The surface this binder covers is a mostly helical face of Csm2, a type III-A CRISPR-associated protein from Thermaurantiacus. The binder is a minibinder of 94 residues. All structures and binding effects described here are computed estimates, and only experiments could confirm them.

Target sequence: MAQPPRHGAGGRSGDGWPRPPGAGGEAYRADGPKPRGSDDDQQRRDFKKLLSEIRLAEPTPDLFDTTAEKIARALRPSAQHGPNKRSQVRRFYDELLRFRMRLPEAHGPPDGPDAAFHNALPFIRMLNARAAYAAERKSEGGTLVSREFTDFLRRLLEEVKDRRTLANACTLFEAVIGFMPPDRG

Starting binder sequence: EEKEASLEMEIERLSPNTVKVFLDLTLISGEKFKQTIEVKRKDPNDPDDYEVTSNVTYDDDIDDEEVKLLAEMAKDPSKDLAEDLLGVDVEDNQ

Modelled complex:
Amino acid sequence: MAQPPRHGAGGRSGDGWPRPPGAGGEAYRADGPKPRGSDDDQQRRDFKKLLSEIRLAEPTPDLFDTTAEKIARALRPSAQHGPNKRSQVRRFYDELLRFRMRLPEAHGPPDGPDAAFHNALPFIRMLNARAAYAAERKSEGGTLVSREFTDFLRRLLEEVKDRRTLANACTLFEAVIGFMPPDRG
Amino acid sequence: EEKEASLEMEIERLSPNTVKVFLDLTLISGEKFKQTIEVKRKDPNDPDDYEVTSNVTYDDDIDDEEVKLLAEMAKDPSKDLAEDLLGVDVEDNQ
Repeated sequence: MAQPPRHGAGGRSGDGWPRPPGAGGEAYRADGPKPRGSDDDQQRRDFKKLLSEIRLAEPTPDLFDTTAEKIARALRPSAQHGPNKRSQVRRFYDELLRFRMRLPEAHGPPDGPDAAFHNALPFIRMLNARAAYAAERKSEGGTLVSREFTDFLRRLLEEVKDRRTLANACTLFEAVIGFMPPDRG
Repeated sequence: EEKEASLEMEIERLSPNTVKVFLDLTLISGEKFKQTIEVKRKDPNDPDDYEVTSNVTYDDDIDDEEVKLLAEMAKDPSKDLAEDLLGVDVEDNQ
């Protein structure tokens, strides 16, 4: 089955995003010769590599501990500034948990299709739409969630294929939230 | 041929105070379930004054219990999405 190619560089970094007041002046403190682009590229590659460790069908022992902690630090490196306040991220977790809790127990033969789960599964992916809007909605001081959060959520939901991987998704998401700093304003 | 459920969603802002969400679900059986959820903010000075209406249509072969489950599972995410869109311009804390 051939898959159509994705858009390459769909968005441009920096374009259309507001800059914080005063941050432009600090961009001229070039005490080191380090190019800004190479640091951002490495962080982006590191985060994509980190997300590739999310495999919910056969989770490794580190997934819910070391990997979850690294994800949490990437999403919210400062308790006081930036997107991905713990309370905002928790709203998405709560919706995922509600999805899981509303599913009826599987009925019928154990080898039969789980129609209730599979027919409802596309609704879980509405979380991606909510996250995309939250990442694009600009407010004082930035966006509600980051692109890193939308990438994390998309990867997490891609790994949900059955009730067991849904349960593992909830456990990972809860672990990530548990490692996030409490909101300080 | 693999059978997977699929969802097409459209979101339409009808006015500054009204958002409508359209859901078109194809079940693994191939049968269709469609739901619209309209959220209207009646008083922009009262953030709790939302009017929510829902309309469901579906192929006759879908079991009534499954229709109820699907409608319940879609309702809160659609309402929350619509409310998020409605609230950003007016209820943004300054």

At the start, the binder's strand residues L7, L23 and L25 cover a hydrophobic patch formed by the target's P122, F123 and M126. The binder's helix lies alongside, placing M73 against target F99, L103 and A120, and acidic side chains near target R98, R102 and R130. Each mutant is made from, and compared with, the best design so far, called the reference.

What is the expected binding outcome of E2F/D84T? Probably improved binding. The binder's E2 has no lasting contact, whereas F2 rests on target P113 and H118. In the helix, T84 trades a salt bridge with target R130 for a hydrogen bond and packing against the same arginine, and the pose shifts. Either mutation could be responsible, and both are carried into the new reference.

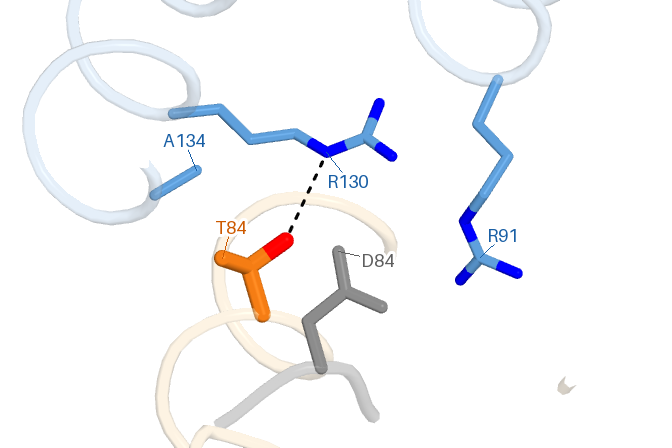
D84T is shown with the old side chain in gray, the new one in orange, and target R91, R130 and A134 in blue. In every panel, a dashed line is a polar contact in that particular model; the text goes by what most predictions agree on, which may be fewer bonds.

Does K3R/I28F weaken the predicted interaction? Yes, it does. Binder position 3 has no steady partner either way. F28 keeps the loop's backbone hydrogen bond to target N119 but leans on P113 and H118 instead of A115. The binder's A5 and L70 lose their packing on target N119, so the larger ring may unsettle its neighbours.

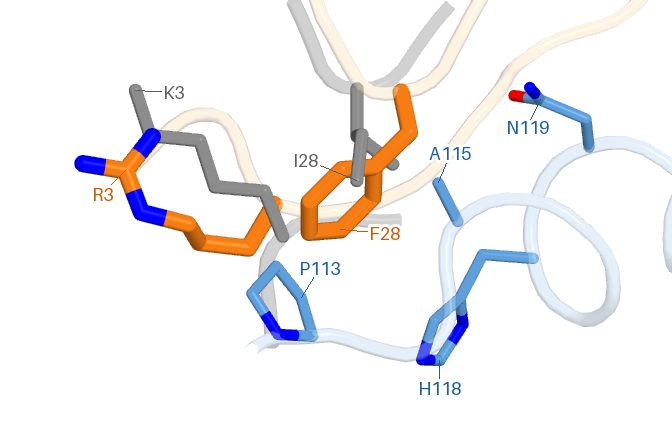
I28F and K3R appear with target P113, A115, H118 and N119.

Is modelled binding impaired by K3Q/I28D/E91R? Yes, it is impaired. The binder's D28 retains the backbone bond to target N119 but gives up packing on A115, plausibly because a carboxylate is a poor partner for a methyl group. Binder position 3 stays unengaged, and position 91 loses only glancing contacts.

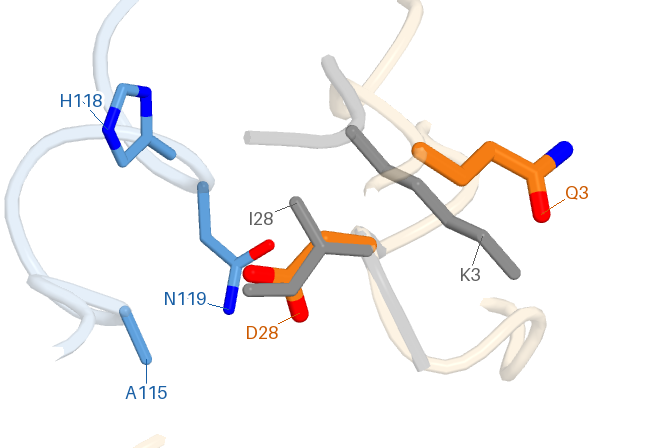
I28D and K3Q are drawn with target A115, H118 and N119.

Does S6R/I11K give better predicted affinity than the reference has? No, poorer affinity. In the binder's first strand, R6 loses serine's faint contact with target P122, and K11 hydrogen-bonds to target Y133 where isoleucine packs against it. The binder moves, and its L23 leaves target M126. The new polar bond may not repay the lost hydrophobic contact.

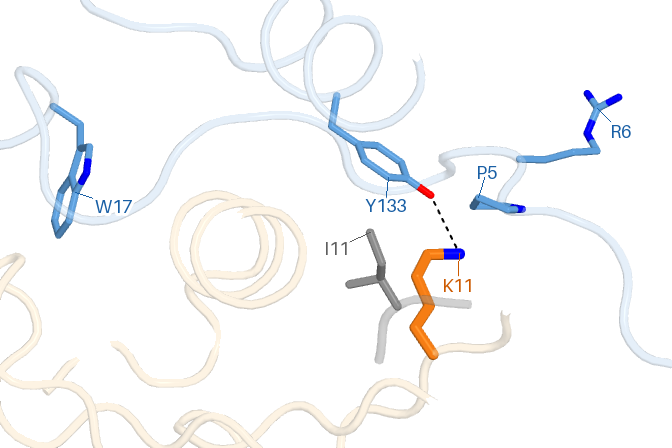
I11K is shown with target P5, R6, W17 and Y133.

Could you say whether A5H/E10I/V88T is favourable for binding? It is predicted to be unfavourable. The binder's small A5 nestles against target N119 and P122, while histidine turns to H118, packing there and bonding to its backbone. Binder position 10 remains free, and T88 touches target Y133 as well as R137. The pose changes, perhaps to accommodate the histidine.

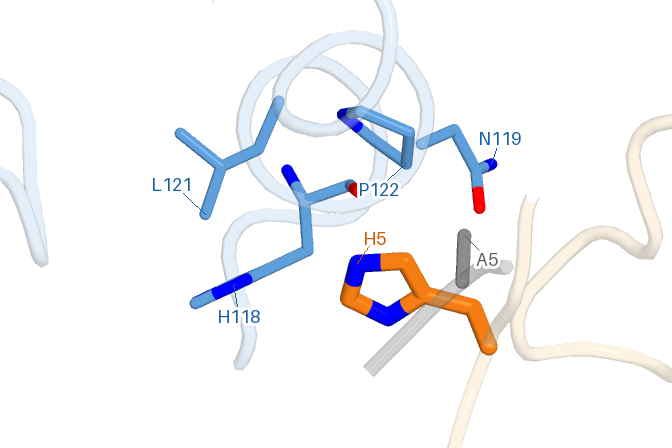
A5H appears beside target H118, N119, L121 and P122.

What happens to binding if A5N/E10W/T84Q is introduced? Computed binding decreases sharply. The binder's N5 bonds to the backbone of target H118 and keeps P122 but not N119, while its W10 only grazes target W17. Q84 loses threonine's hydrogen bond and packing with target R130. The binder also shifts, parting its P77 from target M126, so several losses may add up.

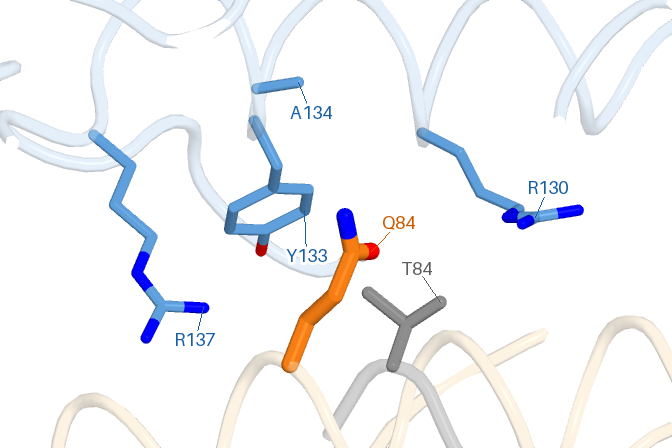
T84Q is drawn with target R130, Y133, A134 and R137.

What outcome is expected for A5Y/E8K? Probably diminished binding. The binder's Y5 still meets target P122 but no longer N119, and strand position 8 has no regular partner with either charge. Histidine, asparagine and tyrosine at position 5 all lose the same contact, suggesting a site suited to a small side chain.

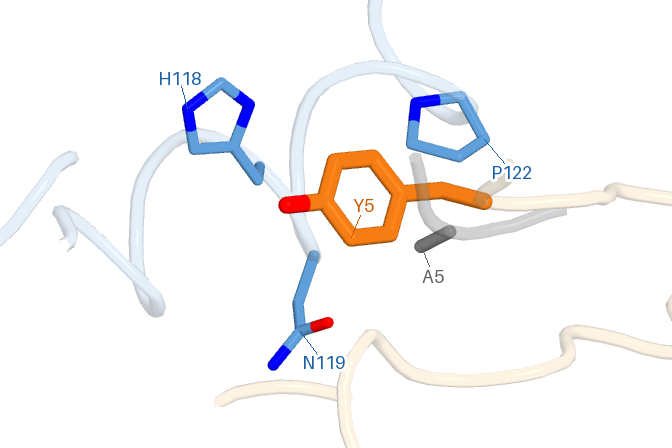
A5Y is shown with target H118, N119 and P122.

Does S78W/D80K/V88Y weaken the modelled interaction? Yes, greatly. Along the binder's helix, W78 turns a faint contact with target M126 into packing, but M9 and P77 lose hold of that methionine as the pose changes. The binder's K80 forfeits a salt bridge to target R98, and its Y88 leaves target R137. The tryptophan may displace more than it adds.

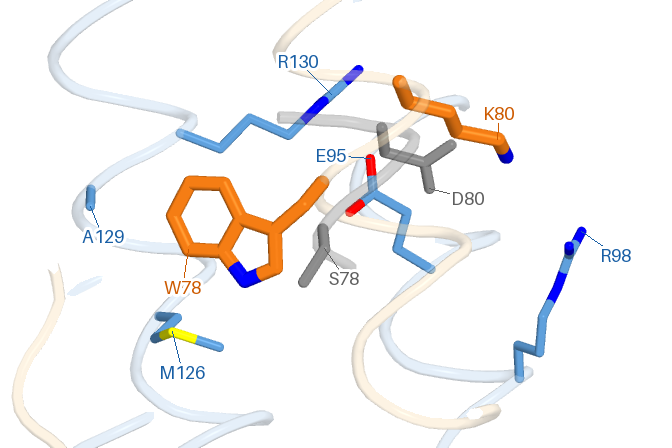
D80K and S78W appear with target E95, R98, M126, A129 and R130.

Is binding impaired by I11R/M73T/T84Y? Yes, severely, according to the prediction. The binder's R11 loses contact with target Y133, and its Y84 abandons target R130 for that tyrosine. Threonine at binder position 73 keeps target F99 and F123 but loses L103 and A120, probably lacking methionine's reach. The binder is also displaced, so no single loss can take the blame.

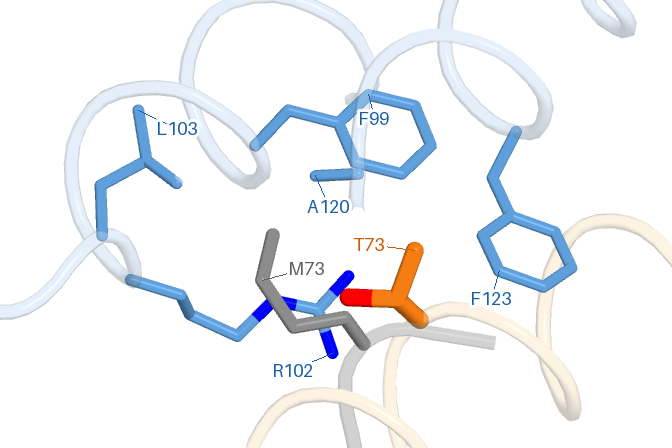
M73T is drawn among target F99, R102, L103, A120 and F123.

Does F2P/E8D improve on the reference's computed affinity? No, affinity is about equal, and the reference stays. The binder's P2 drops the packing on target P113 and H118, while position 8 remains unengaged. The phenylalanine's contacts therefore seem dispensable, which hints, without proving it, that D84T matters more in E2F/D84T.

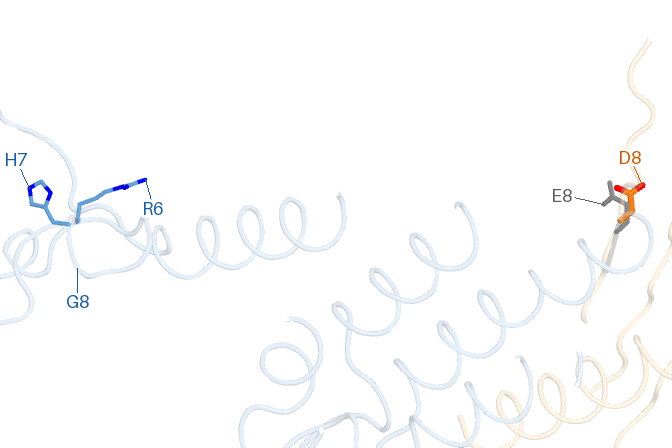
E8D is shown with target R6, H7 and G8.

Would A5E/E8H/E91Y be a favourable change? No, the binding prediction is unfavourable. The binder's E5 loses alanine's packing on target N119 and P122, and its L70 also leaves that asparagine. Binder position 8 still has no partner. New contacts, from the binder's Y91 to target S139 and its E4 to target R125, apparently fail to compensate.

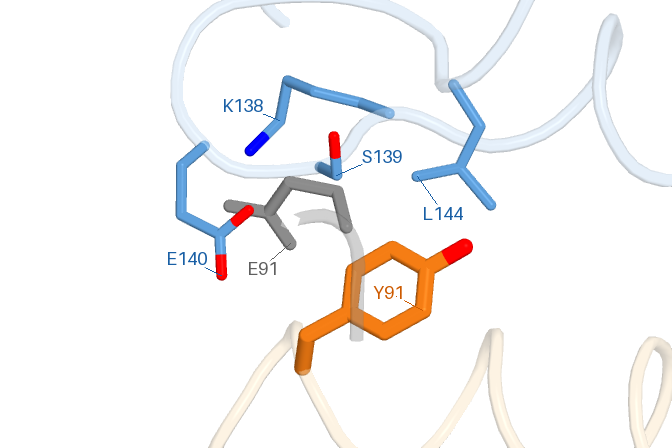
E91Y appears with target K138, S139, E140 and L144, the old binder overlaid on the new pose.

Suppose E4Y/L23I/E91V goes in: what happens? Predicted binding falls steeply. The binder's Y4 exchanges a salt bridge with target R125 for packing on H118 and L121. Its I23 keeps leucine's partners, target F123 and M126, and its V91 settles on target Q88 and R91. The lost charge pair and an altered pose may outweigh the added packing.

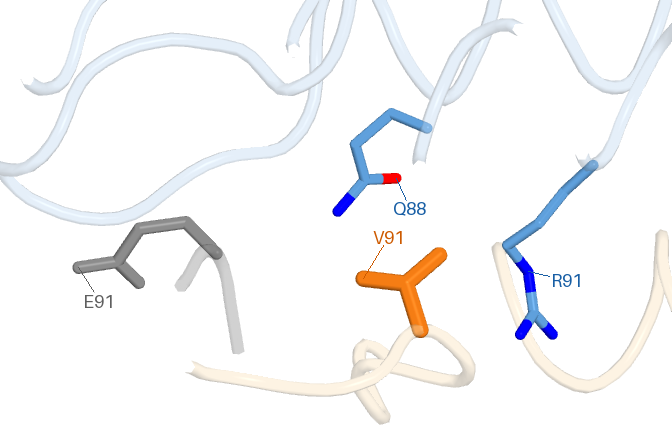
E91V is drawn with target Q88 and R91, the old binder overlaid on the new pose.

What is the expected effect of E4V/E66D? Probably much diminished binding. The binder's V4 gives up the bridge to target R125 and moves onto N119, packing there and forming a backbone hydrogen bond. Its D66, one carbon shorter than glutamate, loses the hydrogen bond to that asparagine. As the binder shifts, its A5 and L27 also lose their packing.

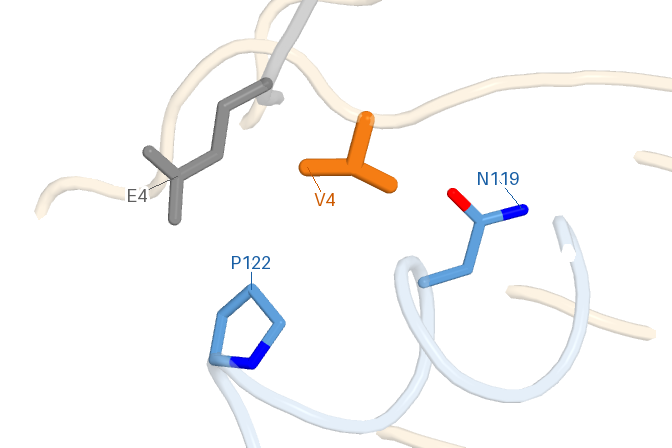
E4V is shown with target N119 and P122, the old binder overlaid on the new pose.

Does E4R/E66D/D76P weaken the computed interaction? Yes, by a wide margin. All three binder positions disengage: position 4 from target R125, 66 from N119, and 76 from R98 and R102. In the altered pose, the binder's D80 also loses its bridge to target R98. Proline cannot pair with arginine as aspartate does, and it may distort the helix too.

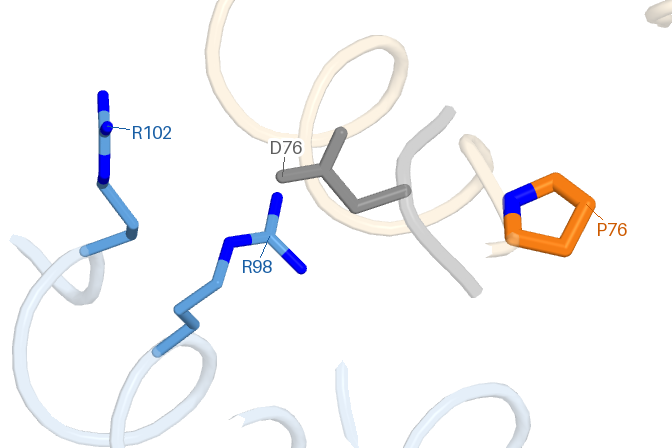
D76P appears with target R98 and R102.

Is predicted binding impaired by I28V/E66M/D80G? Not at all; it is enhanced, and this mutant becomes the reference. The binder's V28 keeps the backbone bond to target N119 and rests on H118 instead of A115. Its M66 replaces a hydrogen bond with packing on target A115 and N119, while its L69 and L70 gain target A116 and A120, respectively. The binder's G80 loses the bridge to target R98, but removes a negative charge near E95 and bonds to R130 through its backbone. Closer packing and less repulsion could both help, though their shares cannot be separated.

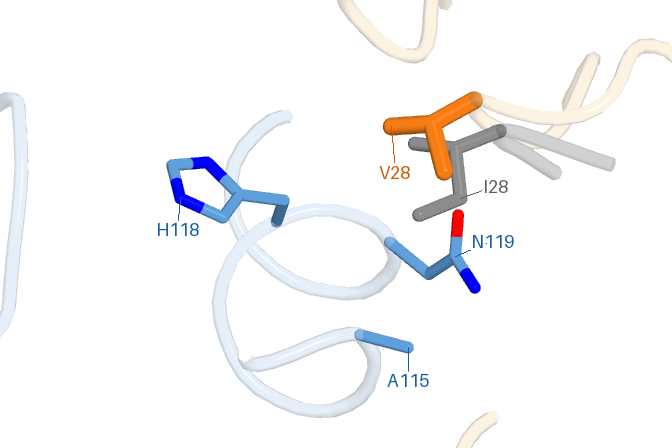
I28V is drawn with target A115, H118 and N119.

Does F33W/D76L/G80S give better modelled affinity than this reference? No, far poorer affinity. The binder's L76 loses the salt bridges to target R98 and R102, its S80 lacks glycine's backbone bond to target R130, and its W33 loses a marginal contact with target F123. The pose moves too. Since leucine suits helices, the missing charge is a plausible link between D76L and D76P.

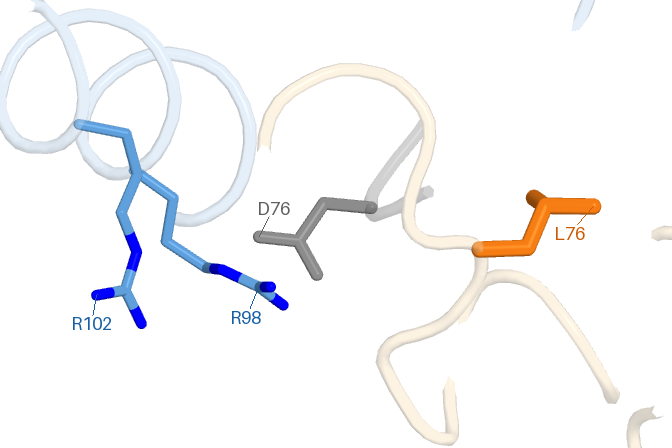
D76L is shown with target R98 and R102.

Is E8K/E72A favourable for binding the target? It is predicted to be neutral, so the reference is unchanged. Binder position 8 again has no steady contact, and position 72 only brushes target R102 before and after. This tolerance points to A5Y as the likelier problem in A5Y/E8K, although the background differs.

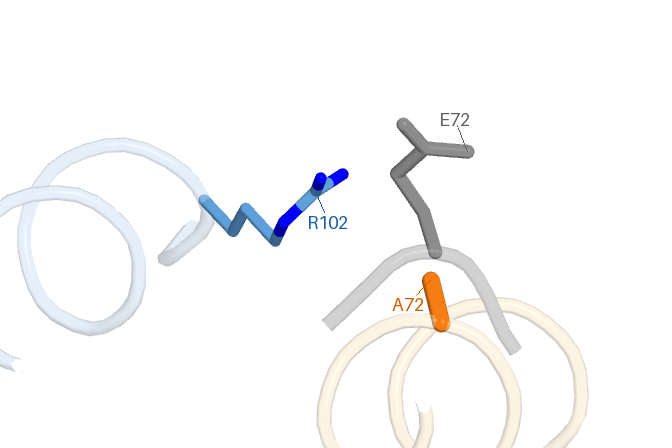
E72A appears with target R102.

What happens to binding with L25Q/A74E? It is predicted to decrease greatly. The binder's Q25 gives up leucine's packing on target P122 and F123 for a hydrogen bond to the backbone of N119. Its E74 still touches target F123, now bringing a charge to that ring, and the pose shifts. Burying polar groups on this hydrophobic patch is probably costly.

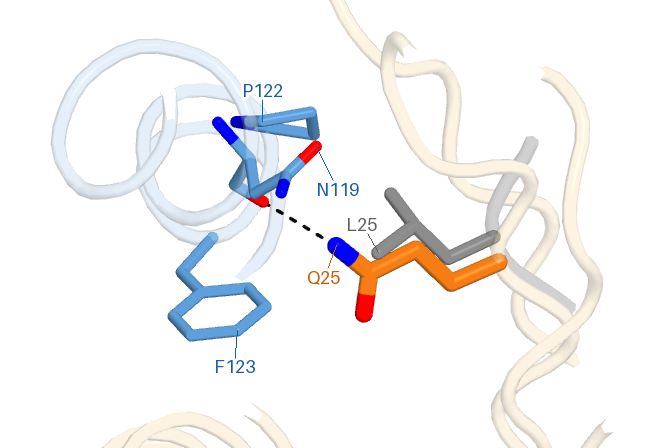
L25Q is drawn with target N119, P122 and F123.

Which design comes out best overall? It is the one carrying E2F/I28V/E66M/D80G/D84T, which is predicted to bind better than the start and has a confidently modelled interface.

Its sequence is: EFKEASLEMEIERLSPNTVKVFLDLTLVSGEKFKQTIEVKRKDPNDPDDYEVTSNVTYDDDIDDEMVKLLAEMAKDPSKGLAETLLGVDVEDNQ

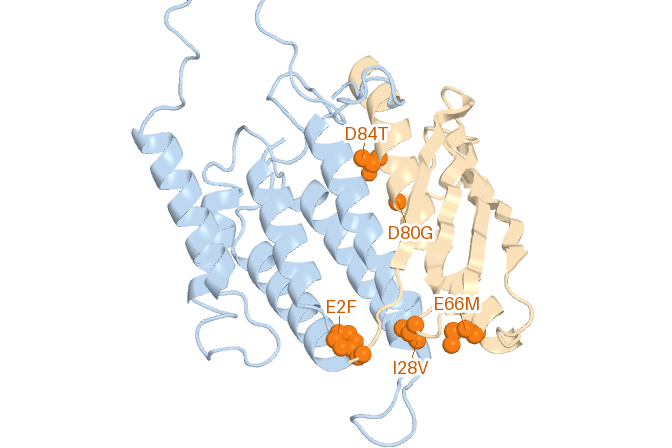
The whole final complex shows the target in pale blue and the binder in pale orange, with side chains that differ from the start as orange spheres.

What does this target want from a binder? The predictions favour a hydrophobic centre, although every mutant combines mutations, so preferences at single positions are inferences. The binder's L7, M9, L23, L25, A74 and P77 cover target P122, F123 and M126. A long nonpolar side chain at binder position 73 reaches target F99, L103 and A120, while the binder's I11, L81 and L85 cover target Y133. Around target N119, the favoured binder residues are a small alanine at 5, valine or isoleucine at 28, and methionine at 66.

At the target's arginines, the predictions favour acidic binder residues at 76, for R98 and R102, and probably at 4, although its bridge to R125 is not among the final design's contacts. Target R130 is well served by the binder's G80, E83 and T84. They argue against enlarging binder positions 5 or 84, putting a ring or an acid at 28, shortening 66 to aspartate, removing the charge at 76, and placing polar side chains at 11, 25, 73 or 74, where a new hydrogen bond seems a poor trade for hydrophobic packing.